# Mutating a minibinder against a Corallococcus FixH family protein

Target, a FixH family protein from Corallococcus: MTKALLMGMLLWSATSLAATVGTVTSASGRIRVEVLSETTPLRRGVQTFQVRVTDATSGKPVPGVVLAVQPWMPAMNHGISEVPHVTARDPGTFDVSDADLFMPGVWELRFTLKGTVEDSATVTLKLGR

Starting binder: SEEARRREAFENFRKYLRALRRMQAEDEDPDAFDLRRTIADDDKLDRFIRDVLRFMDFDEAFFQANKAELRAIARQ

This is the structural model for those sequences.
Amino acid sequence: MTKALLMGMLLWSATSLAATVGTVTSASGRIRVEVLSETTPLRRGVQTFQVRVTDATSGKPVPGVVLAVQPWMPAMNHGISEVPHVTARDPGTFDVSDADLFMPGVWELRFTLKGTVEDSATVTLKLGR
Amino acid sequence: SEEARRREAFENFRKYLRALRRMQAEDEDPDAFDLRRTIADDDKLDRFIRDVLRFMDFDEAFFQANKAELRAIARQ
Repeated sequence: MTKALLMGMLLWSATSLAATVGTVTSASGRIRVEVLSETTPLRRGVQTFQVRVTDATSGKPVPGVVLAVQPWMPAMNHGISEVPHVTARDPGTFDVSDADLFMPGVWELRFTLKGTVEDSATVTLKLGR
Repeated sequence: SEEARRREAFENFRKYLRALRRMQAEDEDPDAFDLRRTIADDDKLDRFIRDVLRFMDFDEAFFQANKAELRAIARQ
């Protein structure tokens, strides 16, 4: 197991790719918002995940988007006061960090899209862990 | 009023507990958050209640003033 463990750790790291957590069409119907994470399902605690923003028809990344997100719990009609940090990577691709999803239950990731577009989208998560 | 805020907090706590129980009734994962174990232990329950209150922007003074009643709601 020693050789297999070391190779397994390297292979797991090399093949540890983000998978789709959720995908939705935006309020206008023009934009597709996809949430991806290396941890599926997302767990309780401070999470980092990726967001892809694409044209719903062509599937091409939408350039010039300014993305914001507020994690929200509908059962309590309340959201996180310290919103997550968003870093743009490539056109239509974002890293979201410091998403402190610390409570179990149903969360909504409420996205606001500005810049070259003006739109919104909501991805629902169930956090049991 | 202060009473209205308290009433709203209790109502939201009840709603959250119902939603959480419903979600857990559908989840068979043994490693998932277990509300029943949390409720059974005063220290775990108090930590959980503090988290819920902090999420709703209520402070420690509110917890101390209301913890007996909040525990009772959780244990119904």

Every structure and effect described here is predicted, and none rests on binding measurements.

## Trial 1: Asn12→Ser, Leu20→Phe

In the binder's first helix, Asn12 grazes target Ala75 and Met76, while Leu20 rests on target Pro104. The variant scores far below the starting design, which remains the running best. No reliable binding pose emerges; phenylalanine may be too bulky beside the proline.

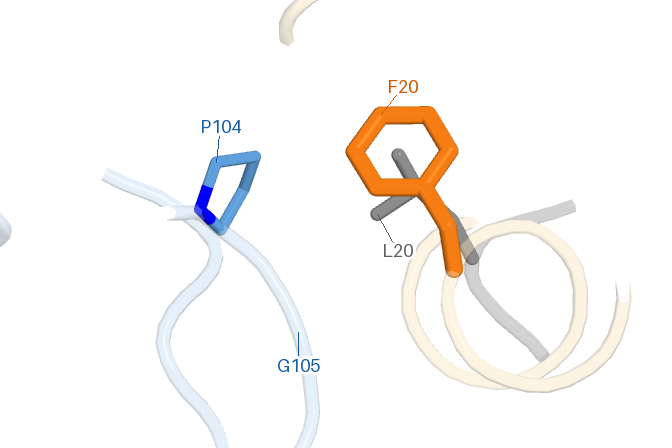
Leu20→Phe overlaid on the earlier pose near Pro104 and Gly105, with the old side chain gray, the new one orange and target residues blue. The close-ups each come from a single predicted structure, whose polar contacts are dashed; the discussion ignores those that don't recur across predictions.

## Trial 2: Phe33→Arg, Asp51→Leu, Phe55→Glu

Binder loop residue Phe33 lies against target Arg44 and Pro104. In the third helix, Asp51 touches target Phe102, and Phe55 nestles among target Met73, Met76, His78, Gly79, Ile80, Phe102, Met103 and Trp107. This combination underperforms badly in silico. Its placement is uncertain, plausibly because charges replace rings on largely nonpolar surfaces.

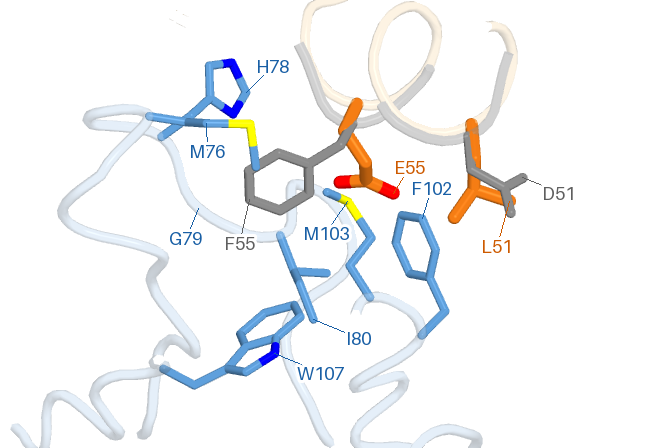
Phe55→Glu and Asp51→Leu overlaid on the earlier pose near target Met76, Phe102 and Trp107.

## Trial 3: Asp51→Trp, Phe55→Tyr

Larger side chains replace binder Asp51, beside target Phe102, and Phe55, in the neighboring pocket. The result scores far below the running best. No dependable pose is found: the pocket may not accommodate a hydroxyl, or tryptophan may crowd its rim.

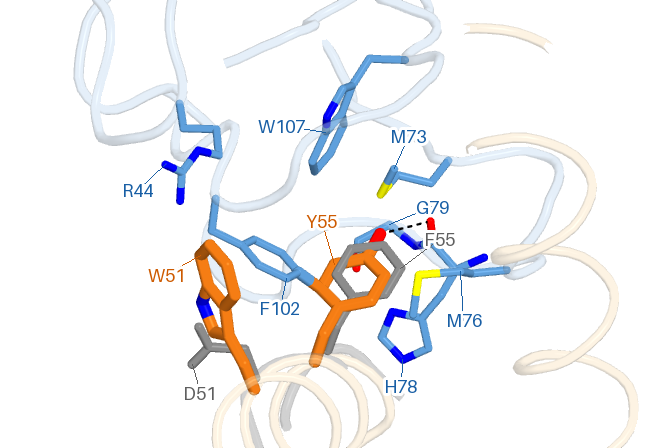
Phe55→Tyr and Asp51→Trp with target Met76, Phe102 and Trp107.

## Trial 4: Ala32→Val, Phe55→Ile

Binder loop residue Ala32, which contacts target Gly128, changes along with the pocket-filling Phe55. In silico, the pair greatly underperforms. The binder has no clear placement, perhaps because isoleucine, though hydrophobic, lacks the ring's reach.

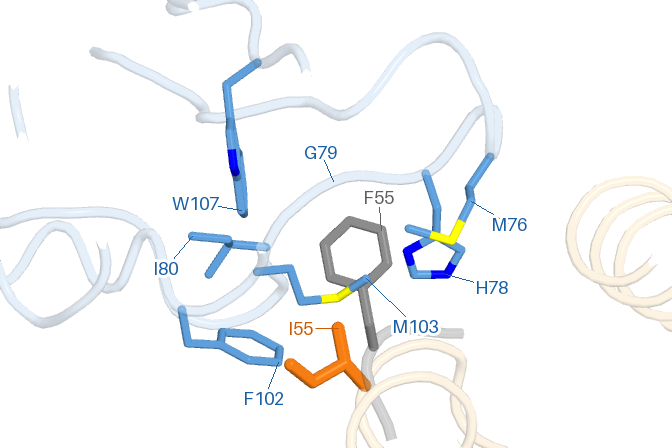
Phe55→Ile overlaid on the earlier pose near target Met76, Phe102 and Met103.

## Trial 5: Phe33→Leu, Arg54→Gln

Besides touching target Arg44 and Pro104, binder Phe33 shares a backbone hydrogen bond with target Gly128. Binder Arg54 leans on target Phe102. The mutant scores well below the running best. Leu33 retains only Pro104, Gln54 makes no lasting contact, and binder Asp29 loses its salt bridge to target Arg129. The ring may help position the whole loop.

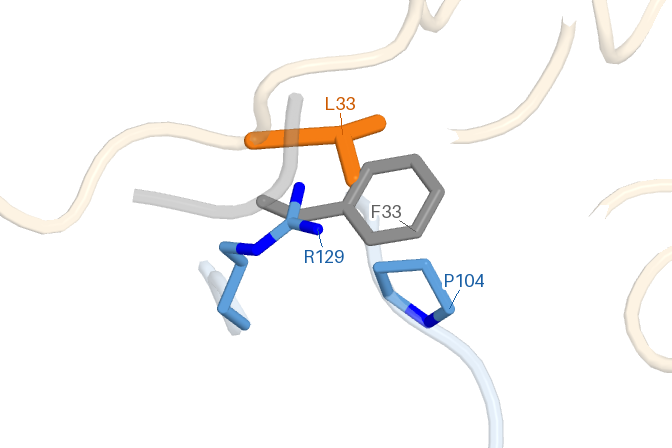
Phe33→Leu near target Pro104 and Arg129, with the old binder overlaid on the new pose.

## Trial 6: Tyr16→Lys, Met23→Leu

In the first helix, binder Tyr16 covers target Met73, Met76, Met103 and Pro104 and hydrogen-bonds to the proline's backbone. Binder Met23 touches target Gly105. The variant underperforms by a wide margin in silico. Its pose is unresolved; flexible, charged lysine is probably a poor match for this methionine-rich patch.

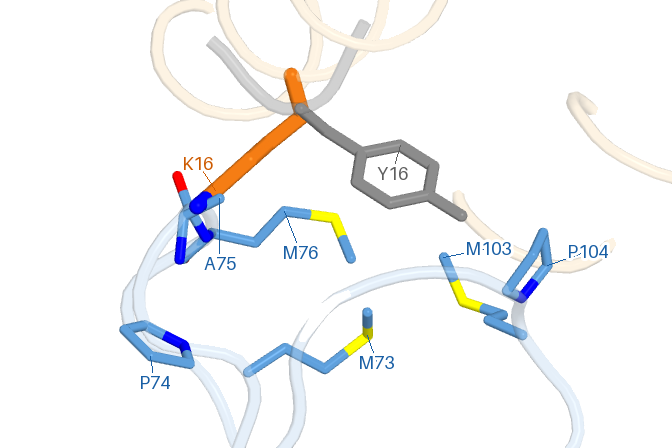
Tyr16→Lys overlaid on the earlier pose near target Met73, Met76 and Pro104.

## Trial 7: Lys15→Tyr, Ala19→Val, Leu20→Val

Binder Lys15 and Ala19 skim target Ala75, and Leu20 meets target Pro104. Together, the mutations score far below the running best. No convincing complex forms, possibly because the β-branched valines unsettle the helix.

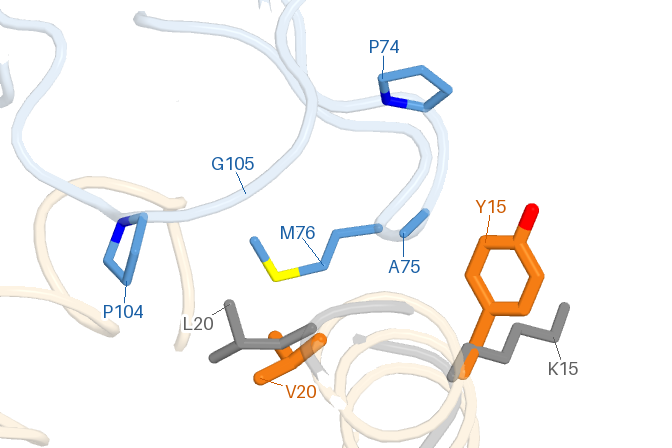
Leu20→Val and Lys15→Tyr overlaid on the earlier pose near target Ala75 and Pro104.

## Trial 8: Leu20→Ala, Arg54→Tyr, Met56→Trp

Binder Leu20, Arg54 and Met56 contact target Pro104, Phe102 and Met76, respectively. Replacing them gives a design that severely underperforms in silico. With no trustworthy pose, lost packing at position 20 cannot be distinguished from crowding by the new rings.

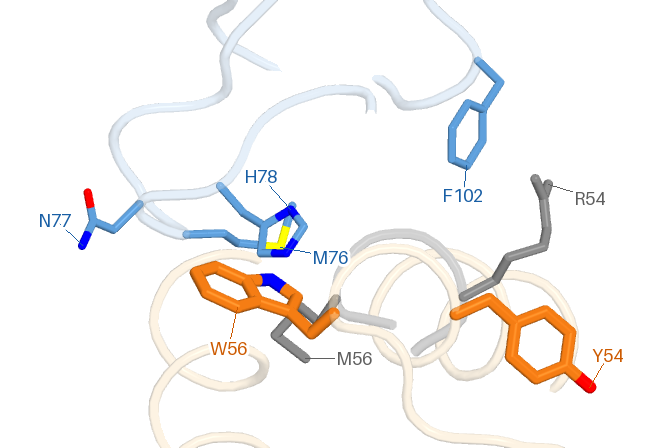
Met56→Trp and Arg54→Tyr overlaid on the earlier pose near target Met76, His78 and Phe102.

## Trial 9: Lys15→Gly, Ala32→Gly, Met56→Leu

Binder Lys15 brushes target Ala75, Ala32 meets target Gly128, and Met56 touches target Met76. This variant scores far below the running best. Leu56 adds target His78, but neither glycine holds a contact and the binder shifts. Binder Phe13 reaches target Met76, while Tyr16 leaves target Met73, Met23 leaves target Gly105, and Phe33 loses its backbone hydrogen bond. Added flexibility may be responsible.

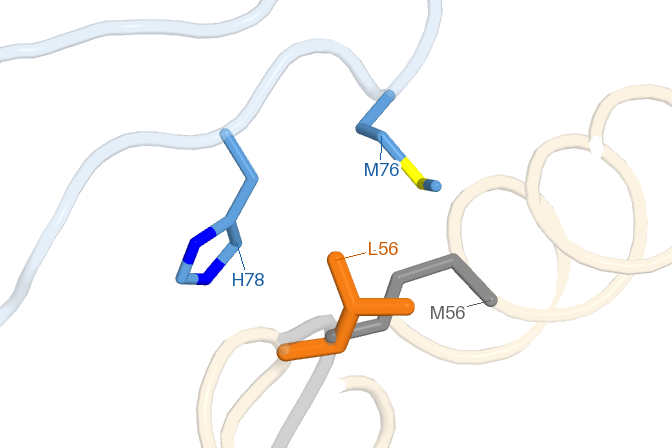
Met56→Leu with target Met76 and His78.

## Trial 10: Ala32→Gly, Met56→Leu

Binder Ala32, against target Gly128, and Met56, against target Met76, now change without Lys15. The pair also underperforms heavily in silico. Leu56 again reaches target His78 and the pose moves, pulling binder Tyr16, Leu20 and Met23 off target Met73, Pro104 and Gly105, respectively. Lys15→Gly is therefore not needed for the loss; a loop loosened by Gly32 could explain it.

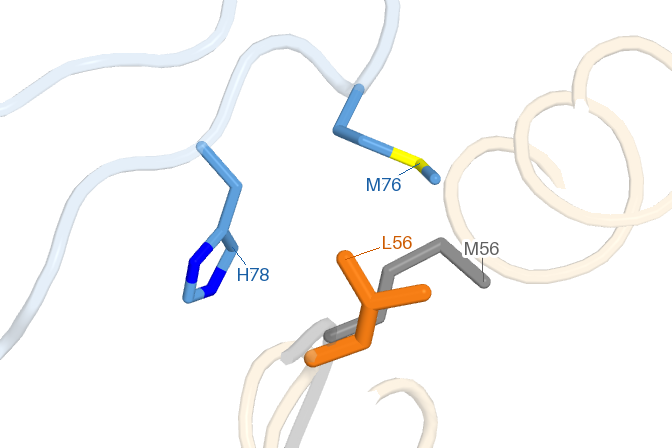
Met56→Leu beside target Met76 and His78.

## Trial 11: Asn12→Ser, Tyr16→Pro, Asp51→Val

Binder Asn12 grazes target Ala75 and Met76, Tyr16 covers the methionine patch, and Asp51 touches target Phe102. The design scores far below the running best. It finds no settled pose, probably because proline both removes the ring and disrupts the helix.

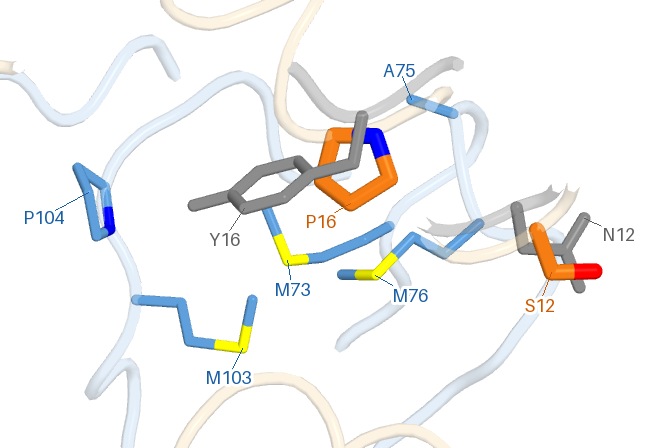
Tyr16→Pro and Asn12→Ser overlaid on the earlier pose near target Met76, Met103 and Pro104.

## Trial 12: Met23→Tyr, Ala32→His

Binder Met23 and Ala32 sit against target Gly105 and Gly128, respectively. The variant underperforms in silico. Tyr23 adds target Lys126 and Leu127, hydrogen-bonding to the latter's backbone, but His32 only skims target Arg44 and Arg129. Binder Phe33 loses its backbone hydrogen bond and Val52 leaves target Met103, losses that may outweigh the gains.

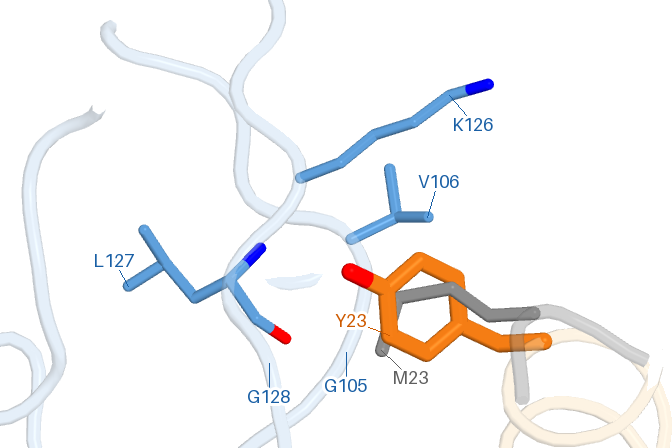
Met23→Tyr with target Gly105, Lys126 and Leu127.

## Trial 13: Met23→Phe, Asp31→Glu

Binder Met23 touches target Gly105, and loop residue Asp31 lightly contacts target Arg129. This design scores above the starting one and becomes the running best. Phe23 spreads across target Gly105, Lys126, Leu127 and Gly128, while Glu31 still only brushes Arg129. A flat ring likely suits the backbone exposed at these glycines, although neither mutation is tested alone.

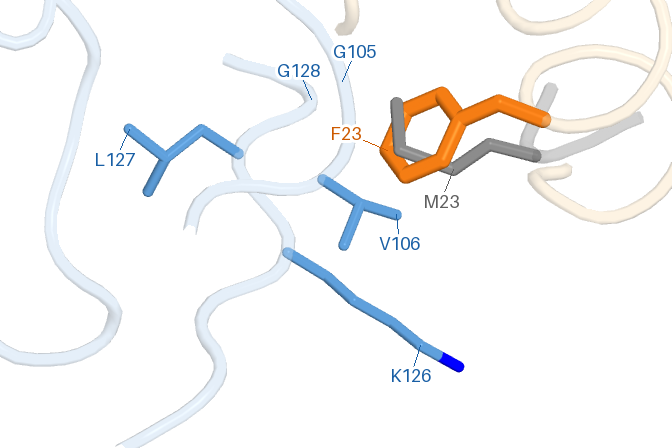
Met23→Phe with target Gly105, Lys126, Leu127 and Gly128.

## Trial 14: Asn12→Ala, Asp29→Gly

Binder Asn12 skims target Met76, and loop residue Asp29 forms a salt bridge with target Arg129. Against the new running best, the mutant underperforms sharply in silico. Its pose is uncertain; losing the charge pair while loosening the loop is a plausible cause.

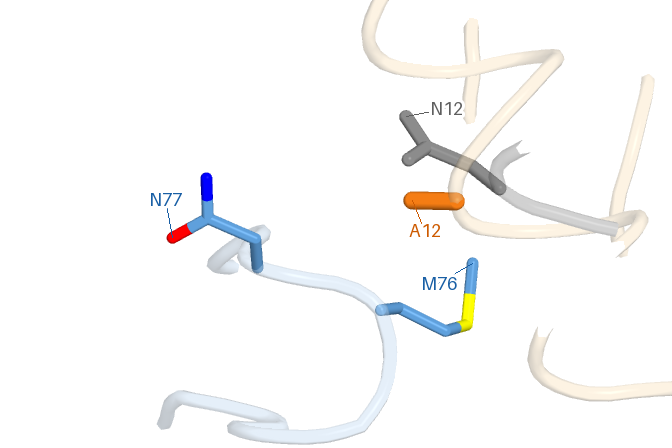
Asn12→Ala with target Met76 and Asn77.

## Trial 15: Asn12→Lys, Lys15→Gly, Ile39→Val

Binder Asn12 and Lys15 graze target Met76 and Ala75, respectively; Ile39, in the second helix, has no persistent target contact. The variant outperforms the running best in silico, and all three mutations are kept. Lys12 lies along Met76 and hydrogen-bonds to its backbone, whereas the other positions gain nothing. Lysine's reach is thus the likeliest explanation.

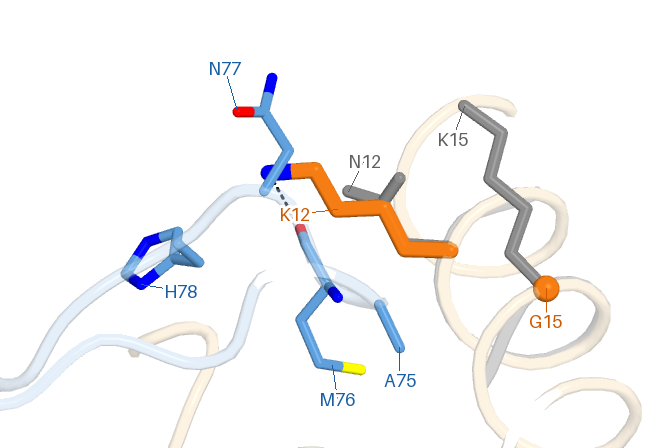
Asn12→Lys and Lys15→Gly with target Ala75, Met76 and Asn77.

## Trial 16: Tyr16→Phe, Val52→Glu, Phe55→Ile

Binder Tyr16 hydrogen-bonds to target Pro104, Val52 contacts target Met103, and Phe55 fills the pocket. The combination scores far below the running best. No reliable pose remains, and the missing hydroxyl, the charge beside methionine and the smaller pocket residue could each contribute.

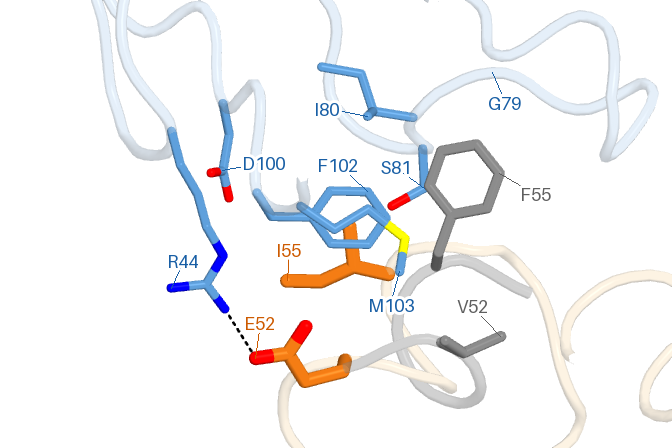
Phe55→Ile and Val52→Glu with target Ile80, Phe102 and Met103.

## Trial 17: Glu31→Gln, Phe55→Asn

In the running best, binder Glu31 now forms a salt bridge with target Arg129, and Phe55 still occupies the pocket. Mutating both produces a design that greatly underperforms in silico. Its placement is unclear; glutamine gives up the charge, and small, polar asparagine probably leaves the pocket underfilled.

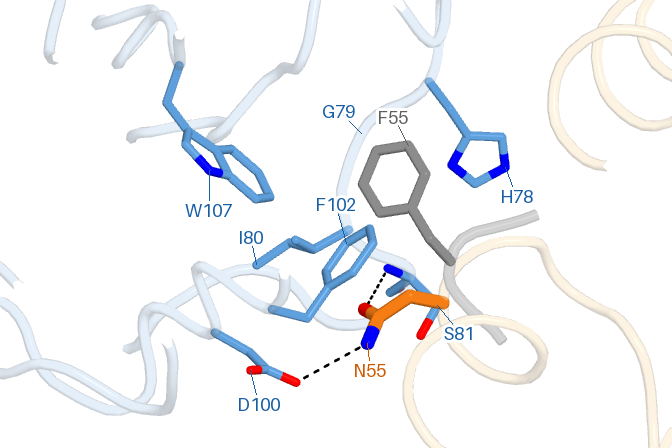
Phe55→Asn with target His78, Phe102 and Trp107.

## Trial 18: Arg22→Glu, Met56→Leu

Binder Arg22, in the first helix, has no stable target contact, and Met56 touches target Met76. The variant scores above the running best and replaces it. Glu22 stays off the target, while Leu56 contacts both Met76 and His78. Hydrogen bonds appear from binder Lys12 to the backbone of target Asn77 and from binder Asp57 to target His78. Leucine may seat this edge better, which suggests that Ala32→Gly drove the losses in trials 9 and 10, though the backgrounds differ.

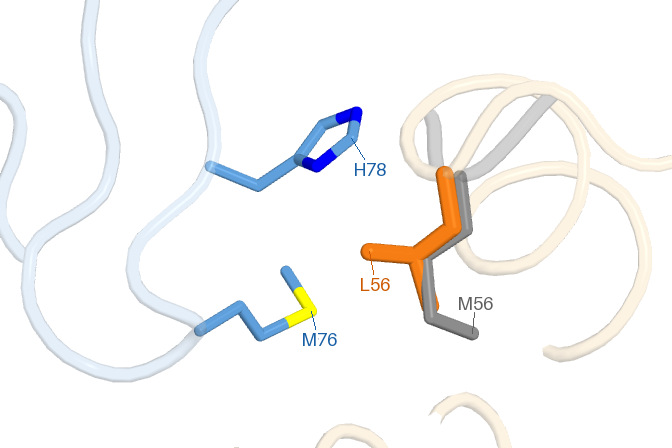
Met56→Leu next to target Met76 and His78.

## The overall best design

Final binder: SEEARRREAFEKFRGYLRALREFQAEDEDPEAFDLRRTVADDDKLDRFIRDVLRFLDFDEAFFQANKAELRAIARQ

This design carries Asn12→Lys, Lys15→Gly, Arg22→Glu, Met23→Phe, Asp31→Glu, Ile39→Val and Met56→Leu. It scores far above the start, with a confidently predicted interface.

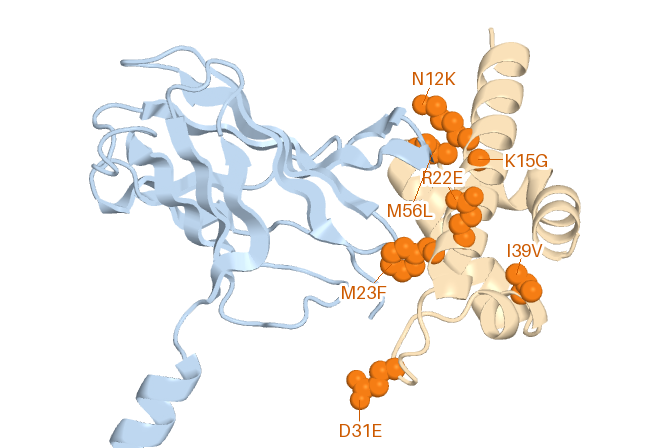
The final complex, with the target pale blue, the binder pale orange and the mutated side chains as orange spheres.

## What this target wants from a binder

The predictions favor an aromatic core, with binder Phe55 in the pocket lined by target Met76, Phe102, Met103 and Trp107, and Tyr16 on the adjoining methionines. Binder Phe23 covers the surface around target Gly105, and Phe33 lies against target Arg44 and Pro104. Medium-sized nonpolar side chains at binder positions 20, 52 and 56 complete the packing.

At the edges, they favor acidic binder residues at 29 and 31 facing target Arg129, lysine at 12 reaching the backbone of target Met76 and Asn77, and aspartate at 57 beside target His78.

They disfavor replacing binder Phe55, Tyr16, Phe33 or Leu20, changing the size of Ala32, and introducing charge into the nonpolar core. Because every trial combines mutations, these preferences for individual positions remain inferences.